Designing a minibinder against serine acetyltransferase

The target is serine acetyltransferase from the Terrabacteria group.

Target sequence: MEFRLFIHVIRQDYYCRFQVSPTMLKMIKAYSLDLNFRVVVRFRLQQLFFGLKIARKIGFLIALKIRNGSIKKYGIEIGMNSKIGTGLNIHHVNGIVIGDFARIGRNFNVYQHVTVGSKDKEYPQIGDNVRVFPGTIILGGITIGNNVTIGANSVVMKNVESNLTVAGTPAVEIKKRNKG

Starting binder: QRRLFRNFDPDPLGLLYYLLQVAHEDPDFREDMRPFAKYVRKLTDEELRRLFLDMAESFVKRSGDEEAAAALAGLTDDELEEGVEAFKRYFKN

Modelled complex:
Amino acid sequence: MEFRLFIHVIRQDYYCRFQVSPTMLKMIKAYSLDLNFRVVVRFRLQQLFFGLKIARKIGFLIALKIRNGSIKKYGIEIGMNSKIGTGLNIHHVNGIVIGDFARIGRNFNVYQHVTVGSKDKEYPQIGDNVRVFPGTIILGGITIGNNVTIGANSVVMKNVESNLTVAGTPAVEIKKRNKG
Amino acid sequence: QRRLFRNFDPDPLGLLYYLLQVAHEDPDFREDMRPFAKYVRKLTDEELRRLFLDMAESFVKRSGDEEAAAALAGLTDDELEEGVEAFKRYFKN
Repeated sequence: MEFRLFIHVIRQDYYCRFQVSPTMLKMIKAYSLDLNFRVVVRFRLQQLFFGLKIARKIGFLIALKIRNGSIKKYGIEIGMNSKIGTGLNIHHVNGIVIGDFARIGRNFNVYQHVTVGSKDKEYPQIGDNVRVFPGTIILGGITIGNNVTIGANSVVMKNVESNLTVAGTPAVEIKKRNKG
Repeated sequence: QRRLFRNFDPDPLGLLYYLLQVAHEDPDFREDMRPFAKYVRKLTDEELRRLFLDMAESFVKRSGDEEAAAALAGLTDDELEEGVEAFKRYFKN
């Protein structure tokens, strides 16, 4: 990877989580001290190696080792073919599963015990600036727009328009209070 | 907001420096990287250069990030050679 490209993505992931501009030292310390940030970096390395063309077989092996290690050690599984934009912020790592062909935009904020999974071999398409609270399950070839908030313990199996807050089992739109 | 990253002077060794430090802090990552290290040790300078560009292209494709695409387009030969030399030092001890 070109130095700017990988470091740029990690800086965006750092900024999304910590809300301050990173330095190299800060990013090294975050990897060491913050397991939730560490698994984001591990996912970016998984993507890097999985995408190699020249060293394809070795790249696949490394990506698989990273994924399996993250499952075993941190309780998080993110599929090899998933695509997740910059600013991935995992608030609590435990019990997160993101399916193999999920497509997720920028600034995705996810909590523990969230599943983004398939239904009938189709995976969700999720926009930018989406926040998913603990225990939520998002299933199937649905589209979730930009700037969506999904409340805790929700089941989302239908499309969600941009700029909405949804919750429940099944998830339905709820009116968000203005905060002044 | 994103201006800080757009105006940042990139450290050409930033990726490799970060990877070296991460490997130091995470023994499992270090062990996972062993087959890759063995592979890289056998590469010529030209093959290493091509691997670097392949990694960059793969990542840009997957991220969809316009800033990453611009950074790849703006890569100088000196930046590329610095990266290749750092790879050699790390993997070819």

All structures and outcomes here are computed, and none has been checked by experiment.

Candidate 1. The binder mutations are Leu15→Val + Gln21→Trp + Val22→Ile, all in helix 1. Leu15 rests on the target's Phe3 and Phe6, Gln21 on its Ile28, and Val22 on its Tyr31. The candidate scores level with the starting design, which is retained. Val15 touches target Ile7 instead, while Trp21 and Ile22 keep the old partners, so their added bulk seems to find little new surface.

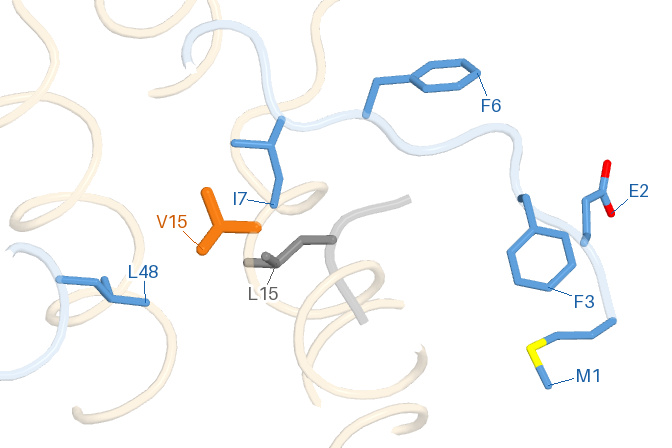
Leu15→Val near target Phe3, Phe6 and Ile7, with the old side chain gray, the new one orange and target residues blue. Only one of the repeated predictions is pictured each time, with dashes for its possible hydrogen bonds; the discussion ignores those that don't recur across predictions.

Candidate 2. Asp11→Ser + Asp32→Glu changes a loop residue that grazes target Phe3 and a helix 2 residue lying against target Lys65. The pair comes out ahead in the prediction and is carried forward. Ser11 remains peripheral, but Glu32 adds a salt bridge to target Arg42 and packing on Ile66. Glutamate's longer reach is a plausible cause, though it is not tested alone.

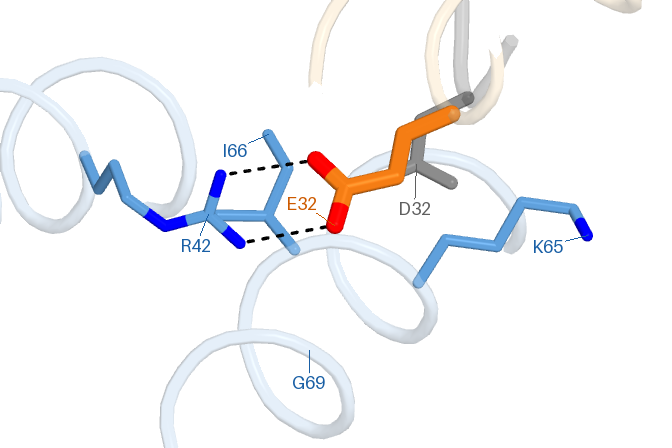
Asp32→Glu with target Arg42, Lys65 and Ile66.

Candidate 3. Next comes Val22→Tyr + Ser58→His. Val22 touches target Tyr31, while Ser58, in helix 3, hydrogen-bonds to the target backbone at Gln47, Leu48 and Gly51. This candidate scores far below the best design so far and is dropped. Tyr22 reaches target Ile28 and Val41 as well, and His58 loses the bond to Leu48. Either ring may crowd a site that suits a smaller residue.

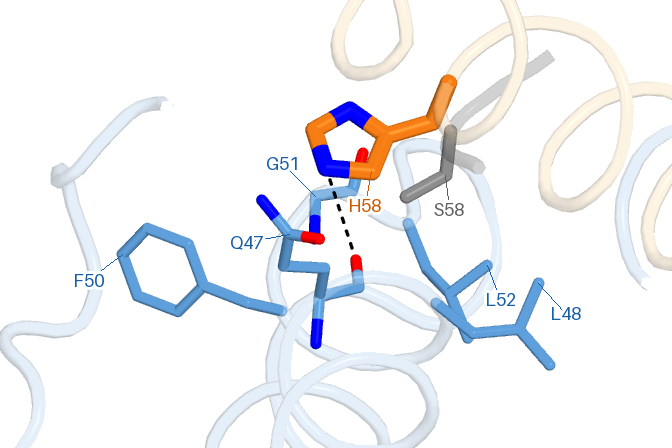
Ser58→His beside target Gln47, Leu48 and Gly51.

Candidate 4. In Phe29→Arg + Ala56→Ser + Ser63→Met, Phe29 of helix 2 packs against target Leu45 and Ile66, Ala56 skims target Phe6, and Ser63 touches target Val9. The result is a much poorer predicted binder and is discarded. It settles into no reliable position on the target. Placing a charge against hydrophobic residues at position 29 is the likeliest problem, although the other mutations may contribute.

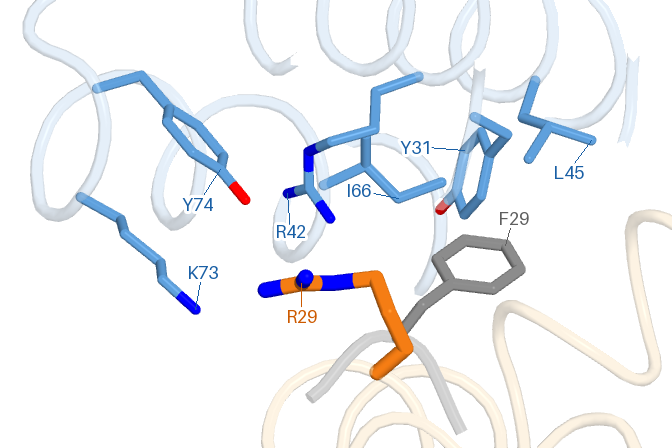
Phe29→Arg, shown with target Arg42, Leu45 and Ile66.

Candidate 5. The mutations are Phe5→Leu + Phe8→Glu + Ala68→Ile. Neither loop phenylalanine has a lasting target contact, and Ala68, in helix 4, only brushes target Leu5. Together they are expected to hurt, so none is kept. Ile68 gains packing on target Leu5 and His8, the loop residues stay unengaged, and binder Leu15 leaves target Ile7. These contacts do not clearly explain the decline.

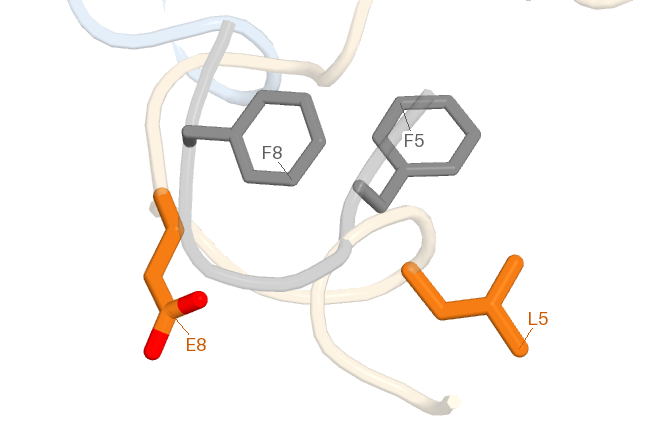
Phe8→Glu and Phe5→Leu, with the old binder overlaid on the new pose and no target residue near enough to draw.

Candidate 6. Asp9→Glu + Lys61→Arg + Arg62→Asn involves a loop and helix 3. Asp9 grazes target Arg11, Lys61 sits near the like-charged target Lys53, and Arg62 contacts target Gln47, Phe50, Met80 and Asn81. The candidate is expected to be a stronger binder and becomes the best design so far. Glu9 has no steady partner. Arg61 hydrogen-bonds to the backbone of target Gly51 and packs on Lys53, while Asn62 bonds to the Gln47 backbone and to Lys83. These bonds, and less positive charge near target lysines, may account for the gain.

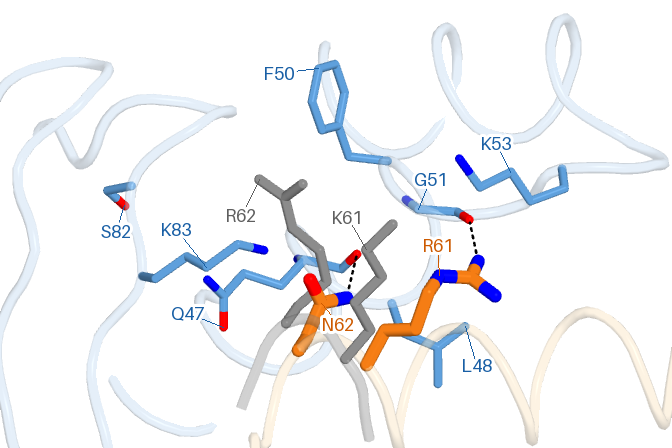
Lys61→Arg and Arg62→Asn among target Gln47, Gly51, Lys53 and Lys83.

Candidate 7. Met33→Leu + Ala56→Leu alters residues that touch target Phe49 and Phe6, respectively. The prediction hardly moves, and the pair is not adopted. Each leucine keeps its predecessor's partner, suggesting that these sites accept more than one nonpolar shape.

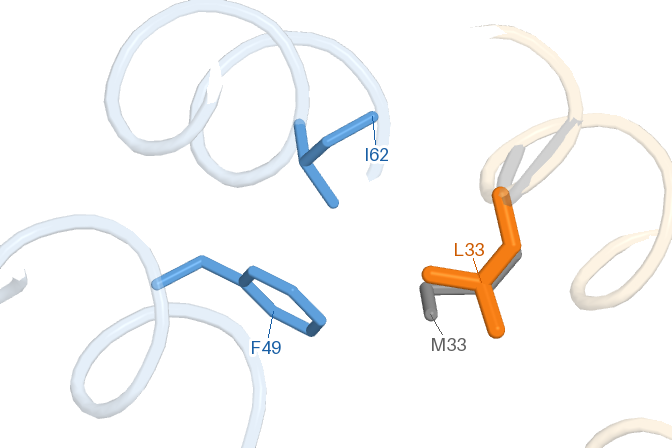
Met33→Leu next to target Phe49 and Ile62.

Candidate 8. Pro10→Asn replaces a loop residue in marginal contact with target Arg4. It scores about the same, so proline stays. Asn10 only skims the target from Glu2 to Leu5, probably too loosely to matter.

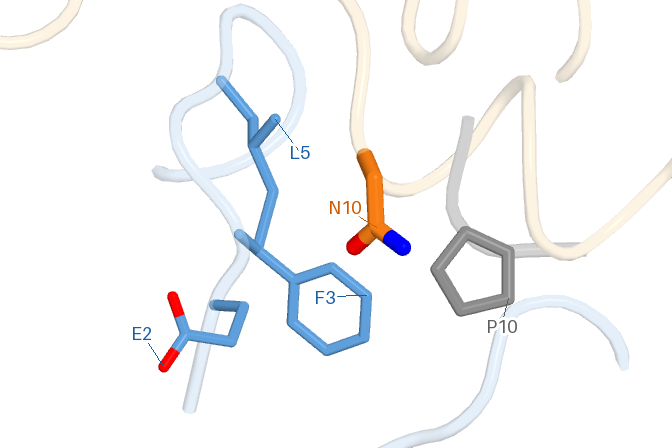
Pro10→Asn near target Glu2, Phe3 and Leu5, with the old binder overlaid on the new pose.

Candidate 9. The mutations are Phe36→Tyr + Arg50→Glu + Leu75→Phe. Phe36, in helix 2, lies on target Phe49 and Ile62, Arg50 grazes target Ile54, and Leu75 has no steady partner. The candidate comes out far behind in the prediction and is set aside. Tyr36 adds target Ile58, Glu50 stays marginal, and Phe75 reaches target Phe3. The extra contacts do not explain the loss; a hydroxyl in a hydrophobic patch or a disturbed binder fold might.

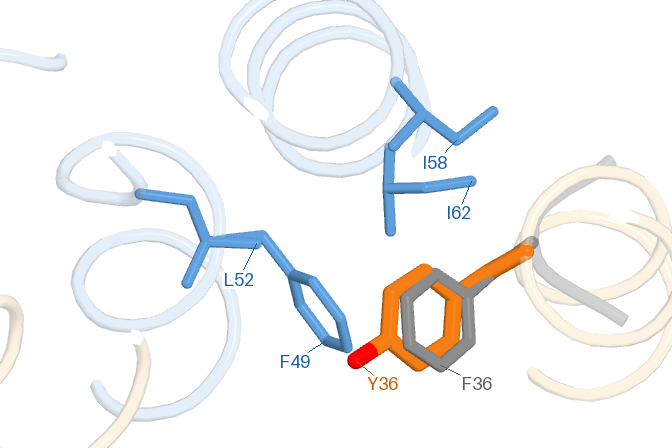
Phe36→Tyr against target Phe49, Ile58 and Ile62.

Candidate 10. Phe59→Ala removes a helix 3 ring that packs on target Val9 and Leu48. The outcome is essentially unchanged, and Phe59 is retained. Ala59 makes only glancing contacts, but binder Leu15 gains target Phe3 and binder Tyr18 gains target Ile7, which may compensate.

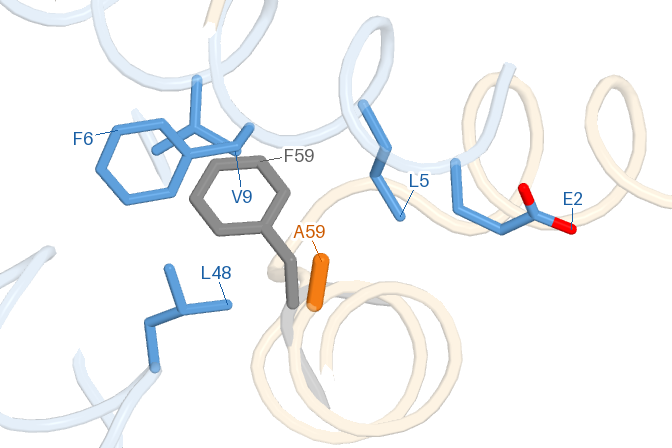
Phe59→Ala with target Phe6, Val9 and Leu48.

Candidate 11. In Phe8→Tyr + Ala56→Leu, the old residues touch target Met24 and Phe6, respectively. This candidate roughly ties with the best design so far and is not kept. Neither new residue holds a steady contact, which suggests that the original ones contribute little.

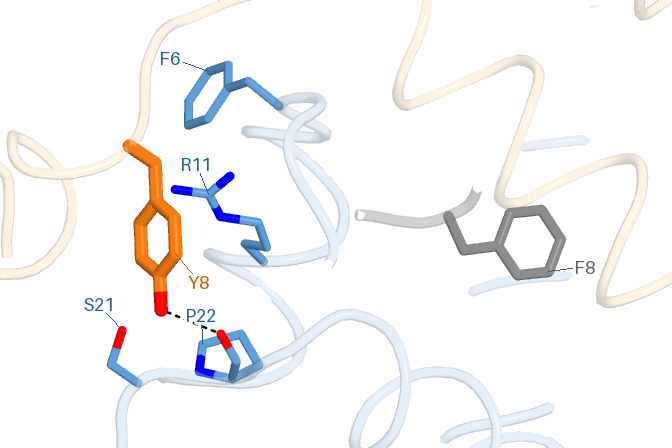
Phe8→Tyr near target Phe6, Arg11 and Pro22, with the old binder overlaid on the new pose.

Candidate 12. Glu25→Ile + Ala56→Leu + Phe59→Ala spans helices 1 and 3. Glu25 brushes target Ser32, Ala56 touches target Phe6, and Phe59 contacts target Val9 and Leu48. The combination scores above the best design so far and replaces it. The binder shifts, putting Ile25 on target Tyr31 and Ser32, Leu56 on Leu5, and Ala59 on Phe6. The latter two mutations appear earlier without benefit, which points toward nonpolar packing by Ile25, but all three may act together.

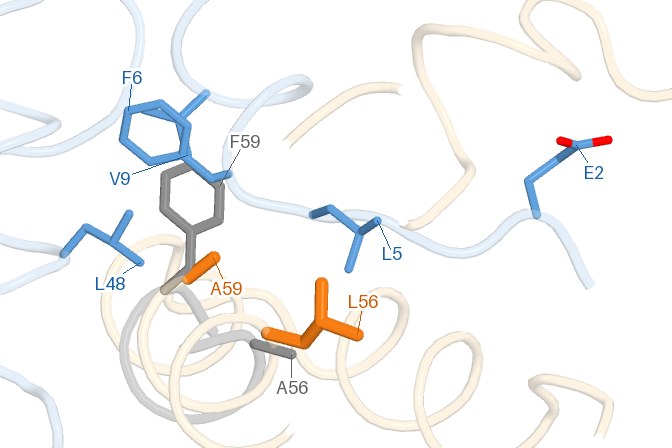
Phe59→Ala and Ala56→Leu facing target Leu5, Phe6, Val9 and Leu48.

Candidate 13. The mutations are Val22→Tyr + Arg61→Phe. Val22 rests on target Tyr31, and Arg61 engages target Lys53 and the Gly51 backbone. A weaker binder is expected, so both are dropped. The pose moves, Tyr22 again spreads onto target Ile28 and Val41, and Phe61 gives up the hydrogen bond and touches target Lys83. Both candidates with Tyr22 fall behind, hinting at excess bulk, though the lost bond could also matter.

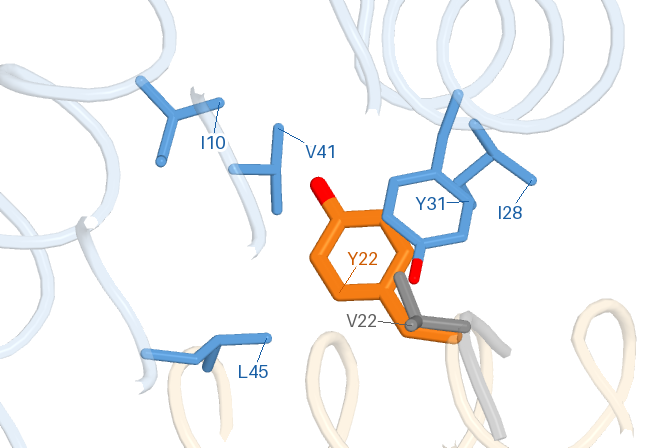
Val22→Tyr among target Ile28, Tyr31 and Val41.

Candidate 14. Ser58→Val changes a residue that now touches target Leu48 and Gly51 and hydrogen-bonds to the Leu48 backbone. It is expected neither to help nor to hurt, and serine stays. Val58 loses the bond but adds packing on target Leu52, apparently an even trade.

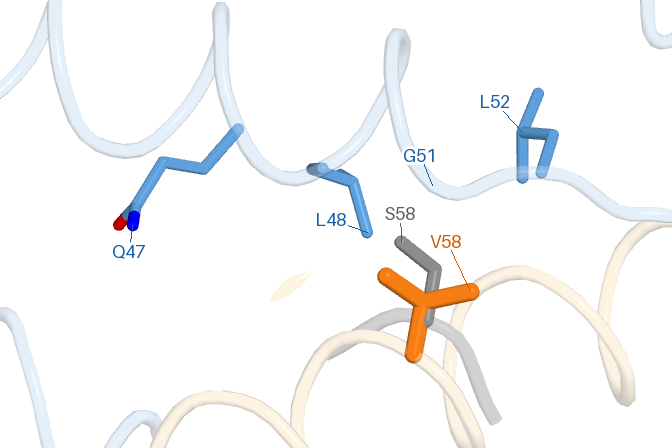
Ser58→Val beside target Leu48, Gly51 and Leu52.

Candidate 15. Glu9→Asp shortens a loop residue that grazes target Arg11 and Met24. The candidate scores on a par with the best design so far, which stands. Asp9 brushes only target Met24, so side-chain length seems unimportant at this edge.

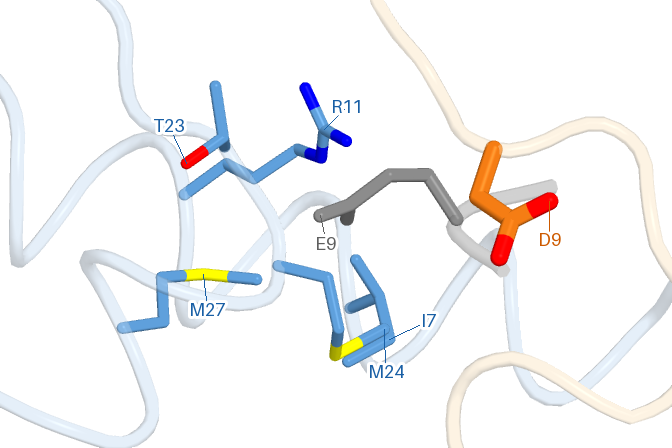
Glu9→Asp near target Arg11 and Met24.

Candidate 16. In Leu15→Phe + Asp54→Lys, Leu15 packs on target Phe6 and Leu48, while Asp54, in helix 3, hydrogen-bonds to the backbone of the target loop at Lys53, Ile54 and Ala55. The pair is expected to hurt severely and is discarded. Phe15 keeps the same partners, but Lys54 loses those bonds and touches only target Ile54. A carboxylate can accept bonds from backbone NH groups and lysine cannot, making position 54 the likelier cause.

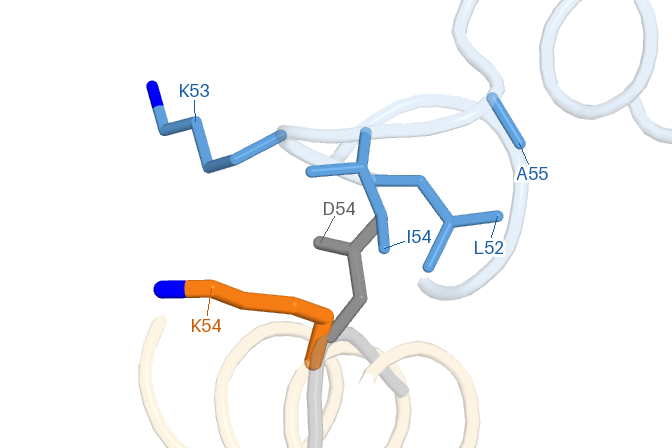
Asp54→Lys at the target loop of Leu52, Lys53, Ile54 and Ala55.

Candidate 17. Tyr18→Phe removes a hydroxyl from helix 1. Tyr18 sits among target Ile7, Ile10, Met24, Met27, Ile28 and Val41, and hydrogen-bonds to the Met27 backbone. The mutation gives a better predicted binder and is kept. Phe18 loses target Met27, gains Phe6 and holds the other contacts. In so hydrophobic a pocket, burying the hydroxyl probably costs more than its bond returns.

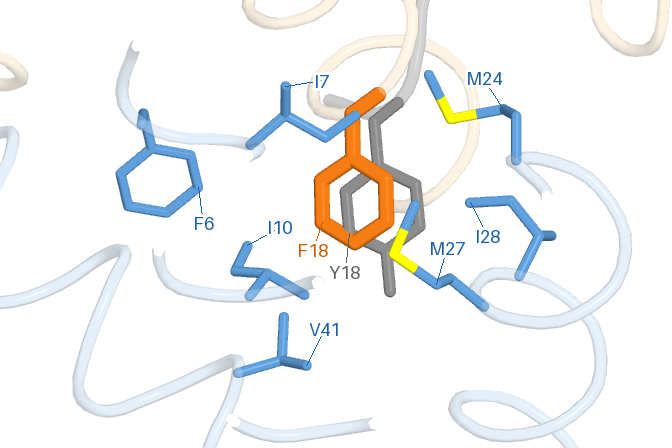
Tyr18→Phe surrounded by target Phe6, Ile7, Ile10, Met24, Met27, Ile28 and Val41.

Candidate 17 is the best overall, scoring far above the start with a confidently predicted interface. It combines the mutations of candidates 2, 6, 12 and 17.

Final binder: QRRLFRNFEPSPLGLLYFLLQVAHIDPDFREEMRPFAKYVRKLTDEELRRLFLDMLESAVRNSGDEEAAAALAGLTDDELEEGVEAFKRYFKN

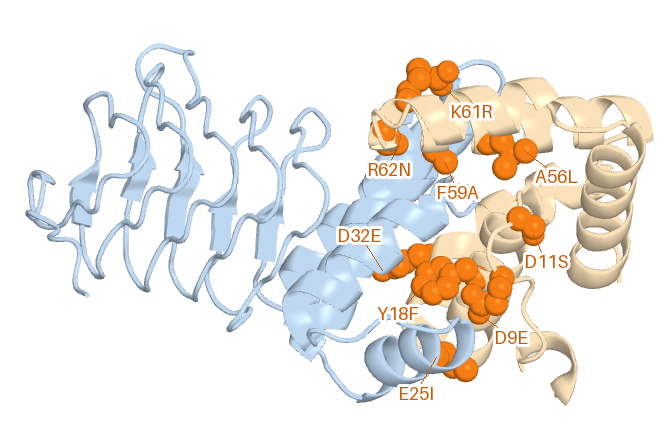
The final complex, with the target pale blue, the binder pale orange and side chains that differ from the start as orange spheres.

The predictions favor a hydrophobic center on the binder. Phe18 fills the target pocket around Ile10, Ile28 and Val41, and its advantage over tyrosine is the only gain isolated by a single mutation. Phe29 covers target Leu45 and Ile66, Met33 and Phe36 cover target Phe49, and the aliphatic Val22 and Ile25 meet target Tyr31.

Around that center, the favored binder has acidic residues at 28 and 32 for target Lys73 and Arg42. Asp54, Arg61 and Asn62 hydrogen-bond to the target backbone between Gln47 and Ala55. Position 58 accepts a small residue, serine or valine, while positions 9, 10 and 59 tolerate the changes tried.

The predictions argue most strongly against combinations with positive charge at binder position 29 or 54, histidine at 58, or tyrosine at 22 or 36, although none of these is tested alone.